The target is large ribosomal subunit protein uL6 from Oenococcus oeni.

Target sequence: MSRIGNKAITIPTGVEIKQEGDQVTVKGPKGEITRSIASVISMNIEGSEAKFSRPDDSNRNKALHGTTRANVANMIEGVSKGFKKNLELVGVGYRASMQGDKLVLTVGFSHPVEFEAREGLKVAVPDATHISIEGISKQRVGDFAAEIRGVRPPEPYKGKGIRYQGEIVRRKEGKTGK

Starting minibinder sequence: GPLTIKEILELIIAQLDANFEAIQARYFGNGEEPSEEQGEEYYQHFQRFVKQYRALRALAEAQ

In silico complex, binder last:
Amino acid sequence: MSRIGNKAITIPTGVEIKQEGDQVTVKGPKGEITRSIASVISMNIEGSEAKFSRPDDSNRNKALHGTTRANVANMIEGVSKGFKKNLELVGVGYRASMQGDKLVLTVGFSHPVEFEAREGLKVAVPDATHISIEGISKQRVGDFAAEIRGVRPPEPYKGKGIRYQGEIVRRKEGKTGK
Amino acid sequence: GPLTIKEILELIIAQLDANFEAIQARYFGNGEEPSEEQGEEYYQHFQRFVKQYRALRALAEAQ
């Protein structure tokens, strides 16, 4: 018996989904992505909607059901709208620049930190304190953004560091007033 | 049933993430600005974490 407790996913105009066995391919204006889905989860496409069913209500199958739906939704969004993460640099002298395809960070170390170009990701520095990362894979965009932020995460004393755009960084006084 | 190799790798990655989050809190969560020396020490931990994370992520994706 199918469990259709989730809302269907709307398939935008210009996006095509095909399934062969466990392999789901999603094609859209920004590209094409193919991923395996859990064999126990059924995907049914009717018109412009995709629906997902699990075979029972076990905790594992509930988790697989939700994860499968989320992953396919991300594939659809990725090939249609794309994913983007924006980062901010906060701190006197903290800056980013592009040297060709290479991202170069100056963030309080005795040396610059450099990131080579990555296939499938578009990196830009719209100004010296902002970084933009785009791609069709939510995971790859998120992983790269997290890696860049991790170079110098924001600290609670002055808020200096690299943060996600709109990230709330709680600021604290130092341990003593000195 | 038993976990697939990919599922095992994802659990290892999750633990690596959690361990490194604790390290970040040690350097940036204590209410004081890190010294230059503490910043460089943190950066060495970060480079090790990134190398491990990339290797595990690549292995998981190859499954």
């Amino acid at each position: 018996m199918s469990r259709i407790g989730n809302k269907a996913i709307t398939i935008p105009t210009g996006v095509e989904i095909k399934q062969e066995g466990d392999q789901v391919t999603v094609k859209g204006p920004k590209g094409e992505i193919t991923r395996s889905i859990a064999s126990v989860i059924s995907m049914n496409i009717e018109g412009s909607e995709a629906k997902f069913s699990r075979p029972d209500d076990s905790n594992r199958n509930k988790a697989l059901h939700g994860t499968t739906r989320a992953n396919v939704a991300n594939m659809i969004e990725g090939v249609s709208k794309g994913f983007k993460k924006n980062l901010e640099l906060v701190g006197v002298g903290y800056r980013a620049s592009m040297q060709g395809d290479k991202l170069v960070l100056t963030v309080g170390f005795s040396h610059p930190v450099e990131f080579e170009a990555r296939e499938g990701l578009k990196v830009a520095v719209p100004d010296a304190t902002h970084i933009s990362i785009e791609g069709i894979s939510k995971q790859r965009v998120g992983d790269f953004a997290a890696e860049i932020r991790g170079v110098r995460p924001p600290e609670p004393y002055k808020g200096k560091g690299i943060r996600y755009q709109g990230e709330i960084v709680r600021r604290k006084e130092g341990k003593t007033g000195k | 049933g038993p976990l697939t190799i990919k599922e095992i790798l994802e659990l290892i990655i999750a633990q690596l993430d959690a361990n490194f989050e604790a390290i970040q809190a040690r350097y940036f969560g204590n209410g004081e600005e890190p010294s230059e020396e503490q910043g460089e020490e943190y950066y060495q931990h970060f480079q090790r974490f990134v190398k491990q994370y990339r290797a595990l992520r690549a292995l998981a994706e190859a499954q």

Every gain, loss and tie described here is a computational estimate, as is every structure.

Trial 1 makes the swap F46W in the binder's second helix, and the design is predicted to bind far more tightly. The phenylalanine rests against target residues E147, G150 and V151. Tryptophan keeps G150 and V151, reaches V113 and F115, and hydrogen bonds to the backbone of E147. Its larger ring probably fills this mostly hydrophobic patch better, while supplying an NH that phenylalanine lacks. This becomes the running best.

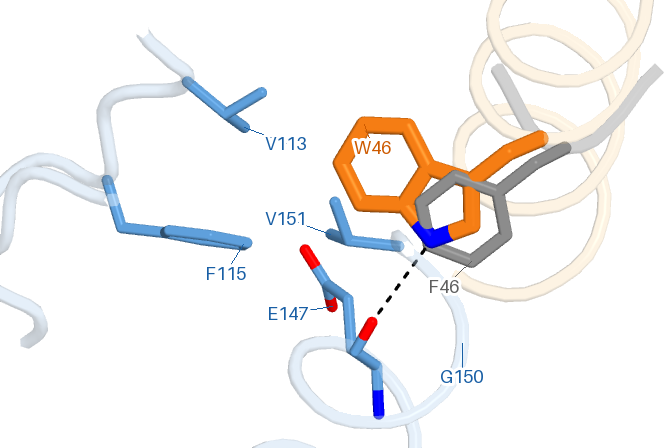
F46W with target residues V113, F115, E147, G150 and V151, showing the old side chain in gray, the new one in orange and the target's residues in blue. These views use one predicted model apiece and draw its polar contacts as dashes; the text goes by what most predictions agree on, which may be fewer bonds.

Trial 2 puts G29T in the loop between the binder's helices, and predicted affinity stays about level. Glycine only grazes the target's P156 and K172, while threonine makes a backbone hydrogen bond to K172. That bond may merely replace one to water. The swap is not kept.

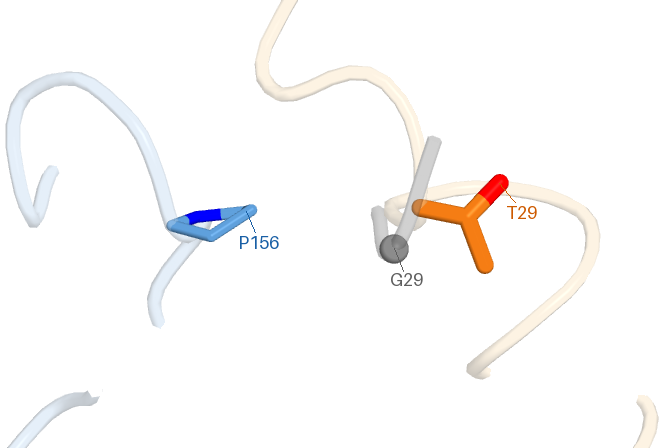
G29T beside target residue P156.

Trial 3, W46L in the second helix, is expected to reduce affinity sharply. Leucine still meets the target's G150 and V151 but loses V113, F115 and the bond to the E147 backbone. A new salt bridge from binder E33 to target R152 does not compensate. Hydrophobicity alone seems insufficient here, and the tryptophan stays.

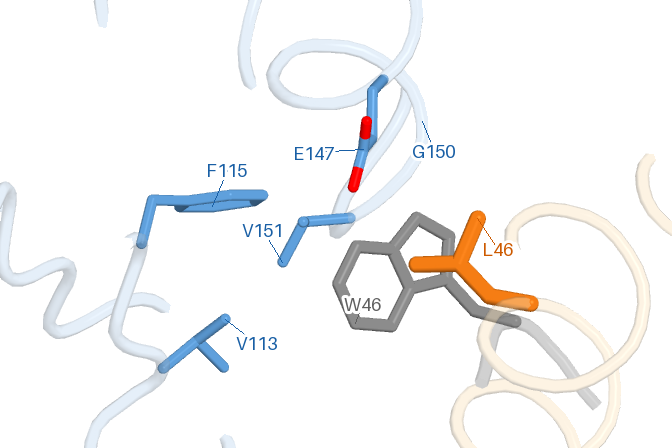
W46L among target residues V113, F115, E147, G150 and V151.

In trial 4, R54L further along that helix leaves predicted binding essentially unchanged. The arginine forms a salt bridge with target E147 but also sits near the positive charge of target R118. Leucine hardly reaches either, so losing an attraction and a repulsion together may even out. The running best keeps R54.

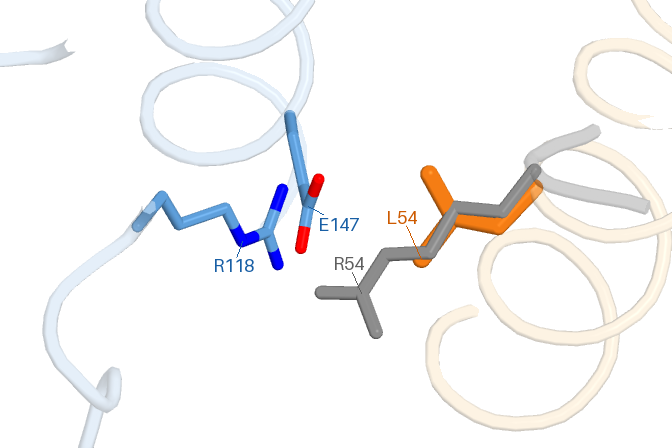
R54L with target residues R118 and E147.

With F28H in the first helix, trial 5 is predicted to bind far worse. Phenylalanine lies against the target's R152 and P153, whereas histidine meets P153, E155 and P156. Binder E40 also loses its hydrogen bond to the backbone of target S110. The smaller, more polar ring is plausibly a poorer cover for the proline and the long arginine side chain. F28 stays.

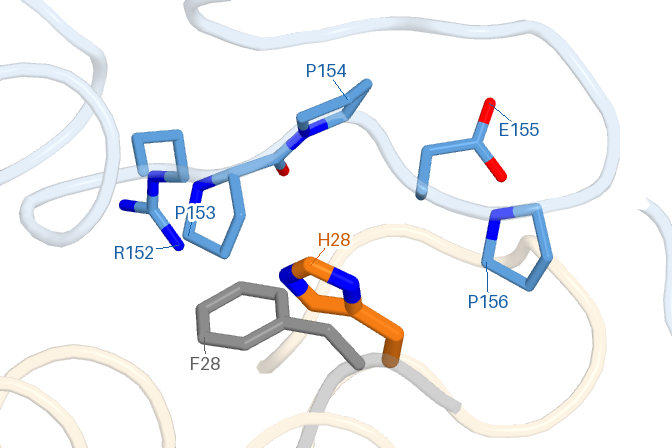
F28H alongside target residues R152, P153, P154, E155 and P156.

Trial 6 tests Y43V in the second helix, with little effect on expected affinity. Tyrosine spans the target's F109, H111 and V113, and valine retains only F109. Elsewhere, binder E40 and Y42 lose contacts while Q24, F28 and E33 gain them, which may explain why the smaller side chain is tolerated. The swap is set aside.

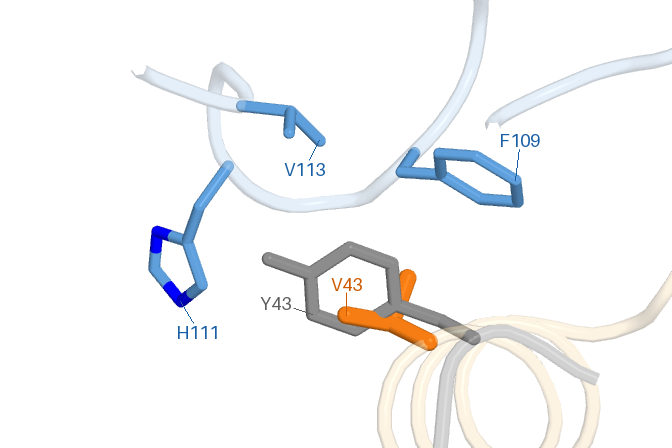
Y43V with target residues F109, H111 and V113.

Trial 7 places R57L near the end of the second helix and is predicted to bind much more weakly. Arginine lies against target Q139, which leucine scarcely reaches. The salt bridge from binder E7 to target R60 also disappears, as does binder E40's bond to the target's S110 backbone. A long polar side chain seems to suit this spot, though the distant losses may contribute. R57 is retained.

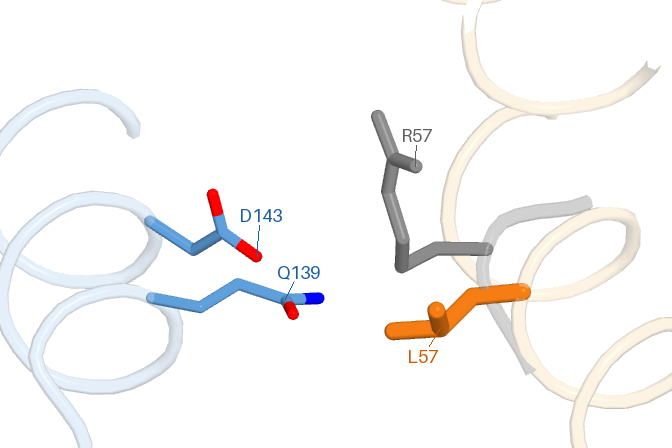
R57L near target residues Q139 and D143.

Trial 8, F49W in the second helix, is expected to enhance affinity. Phenylalanine has no lasting contact with the target, but tryptophan reaches its helical residues A146 and E147, so the larger ring probably closes a gap. Binder E33 also pairs with target R152, and binder E36 meets target S110, although E40's bond to that serine's backbone is lost. W49 joins W46 in the running best.

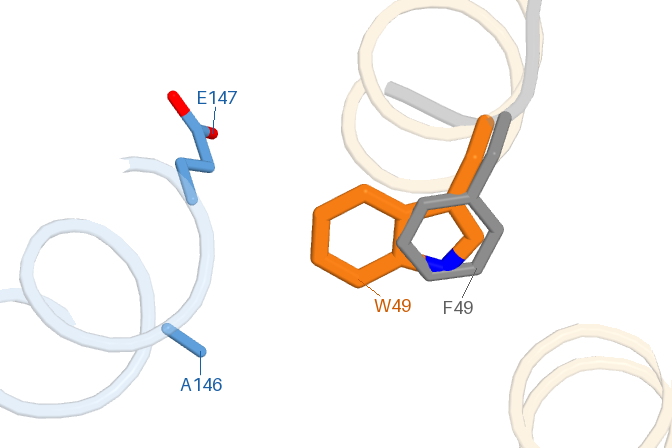
F49W with target residues A146 and E147.

In trial 9, G39Y early in the second helix gives a design predicted to bind worse. Glycine just brushes target F109, while tyrosine leans on target R152. Binder E33 loses its salt bridge to that arginine, and binder E36 loses contact with target S110. The ring may displace more useful interactions than it adds, and it is dropped.

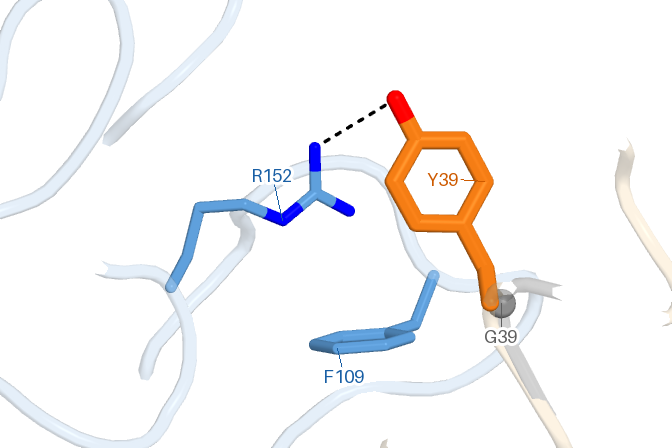
G39Y with target residues F109 and R152.

Trial 10 brings E33P to the binder's loop, and predicted affinity holds steady. Glutamate's salt bridges to the target's R152 and K160 give way to a proline resting against Y157. At target S110, binder E40 gains hydrogen bonds as E36 loses contact. These changes may balance, or the loop's salt bridges may be worth little. E33 remains.

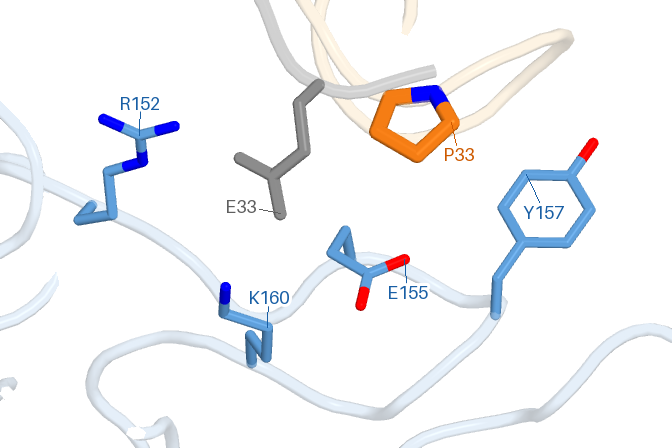
E33P among target residues R152, E155, Y157 and K160.

Trial 11 makes Y53R in the second helix, and the result is predicted to bind better. Tyrosine touches target D143 and hydrogen bonds to it, whereas arginine forms a salt bridge, probably a better match for the aspartate's negative charge. Binder E40 also gains a hydrogen bond to target S110, and binder R54 settles against target R118. R53 is carried forward with both tryptophans.

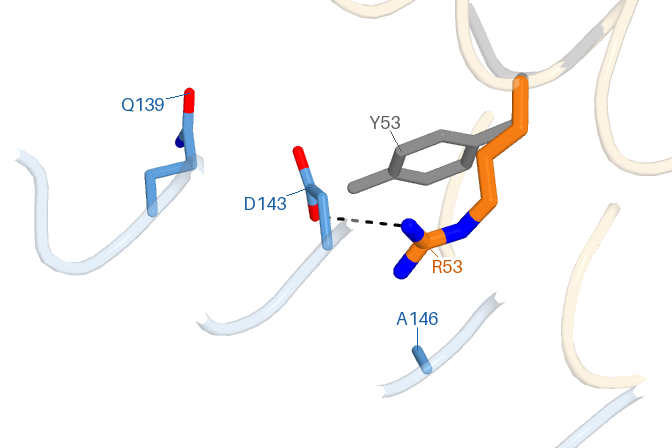
Y53R with target residues Q139, D143 and A146.

Trial 12, V50K in the same helix, makes no real difference to predicted binding. Lysine lies against target E147 as valine does, without forming a salt bridge, and binder W49 loses touch with target A146. Placing an opposite charge nearby is apparently not enough. The running best keeps valine.

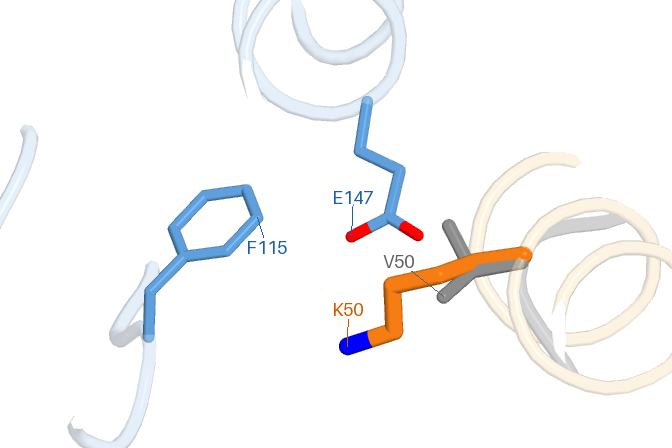
V50K beside target residues F115 and E147.

With G39W early in the second helix, trial 13 is predicted to bind about as well as the running best. Where glycine skims target F109, tryptophan contacts G108, F109 and R152, but binder E36 and E40 lose their hold on target S110. Bulk alone therefore cannot explain the tyrosine result. E33's salt bridge to R152 survives this time, which may matter, though the running best has also changed. Glycine stays.

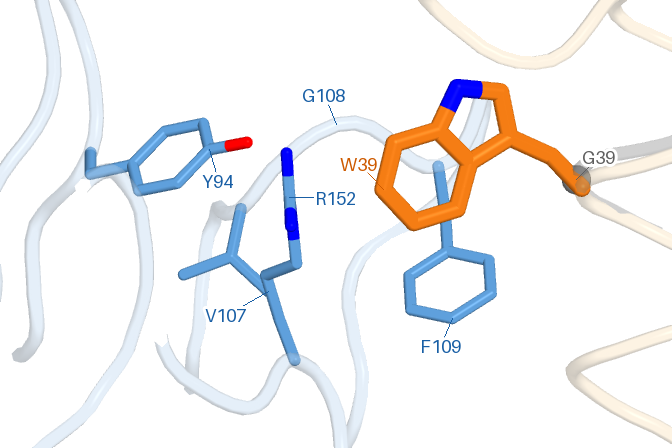
G39W among target residues Y94, V107, G108, F109 and R152.

Trial 14 tries P34I in the loop, and expected affinity hardly moves. Neither side chain makes more than a glancing contact with target R152. Binder E33 loses its salt bridge to that residue, suggesting that this loss alone does not account for trial 9 either. The swap is not adopted.

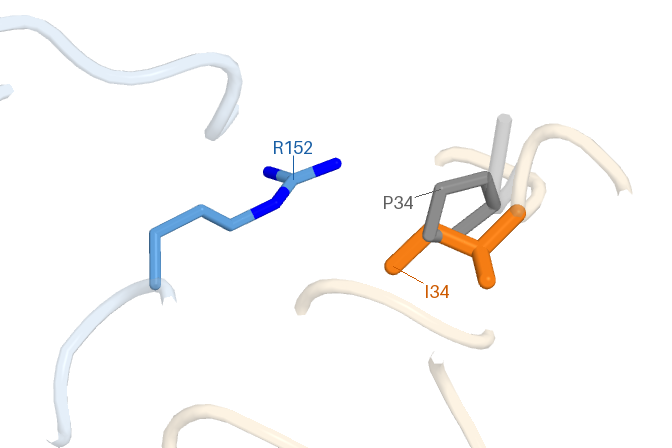
P34I near target residue R152.

In trial 15, the loop swap G31D is also predicted to be neutral. Glycine lightly touches the target's E155 and Y157. Aspartate sits against Y157 and G174 and hydrogen bonds to the K175 backbone, while binder G29 gains a backbone bond to Y157. The added contacts do not explain the tie, and the running best stands.

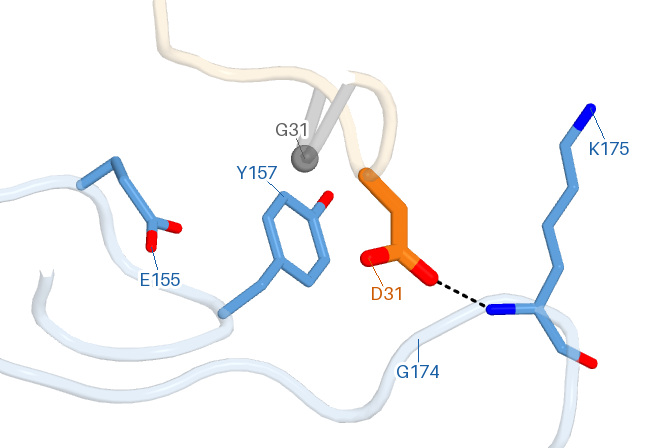
G31D with target residues E155, Y157, G174 and K175.

The best design overall comes from trial 11. It carries F46W, F49W and Y53R and is predicted to bind far more tightly than the start.

Final sequence: GPLTIKEILELIIAQLDANFEAIQARYFGNGEEPSEEQGEEYYQHWQRWVKQRRALRALAEAQ

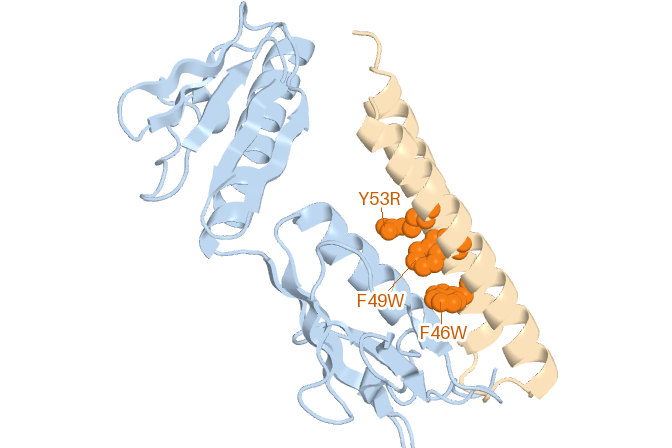
The final complex, with the target in pale blue, the binder in pale orange and the side chains that differ from the start as orange spheres.

For this target, the predictions favor a binder with large aromatic side chains at the center of its second helix and positive charges further along. Position 46 prefers tryptophan to phenylalanine or leucine, covering the target's V113, F115, G150 and V151 and bonding to the E147 backbone. Another tryptophan at 49 extends that surface over A146 and E147. Arginines suit positions 53 and 57, both pairing with target D143 in the final design. On the first helix, phenylalanine at 28 is favored against the target's R152 and P153.

The swaps to avoid are leucine at 46 or 57, histidine at 28 and, less severely, tyrosine at 39. Those tried at binder positions 43, 50 and 54, and at loop positions 29, 31, 33 and 34, leave predicted affinity about the same, even when they add contacts.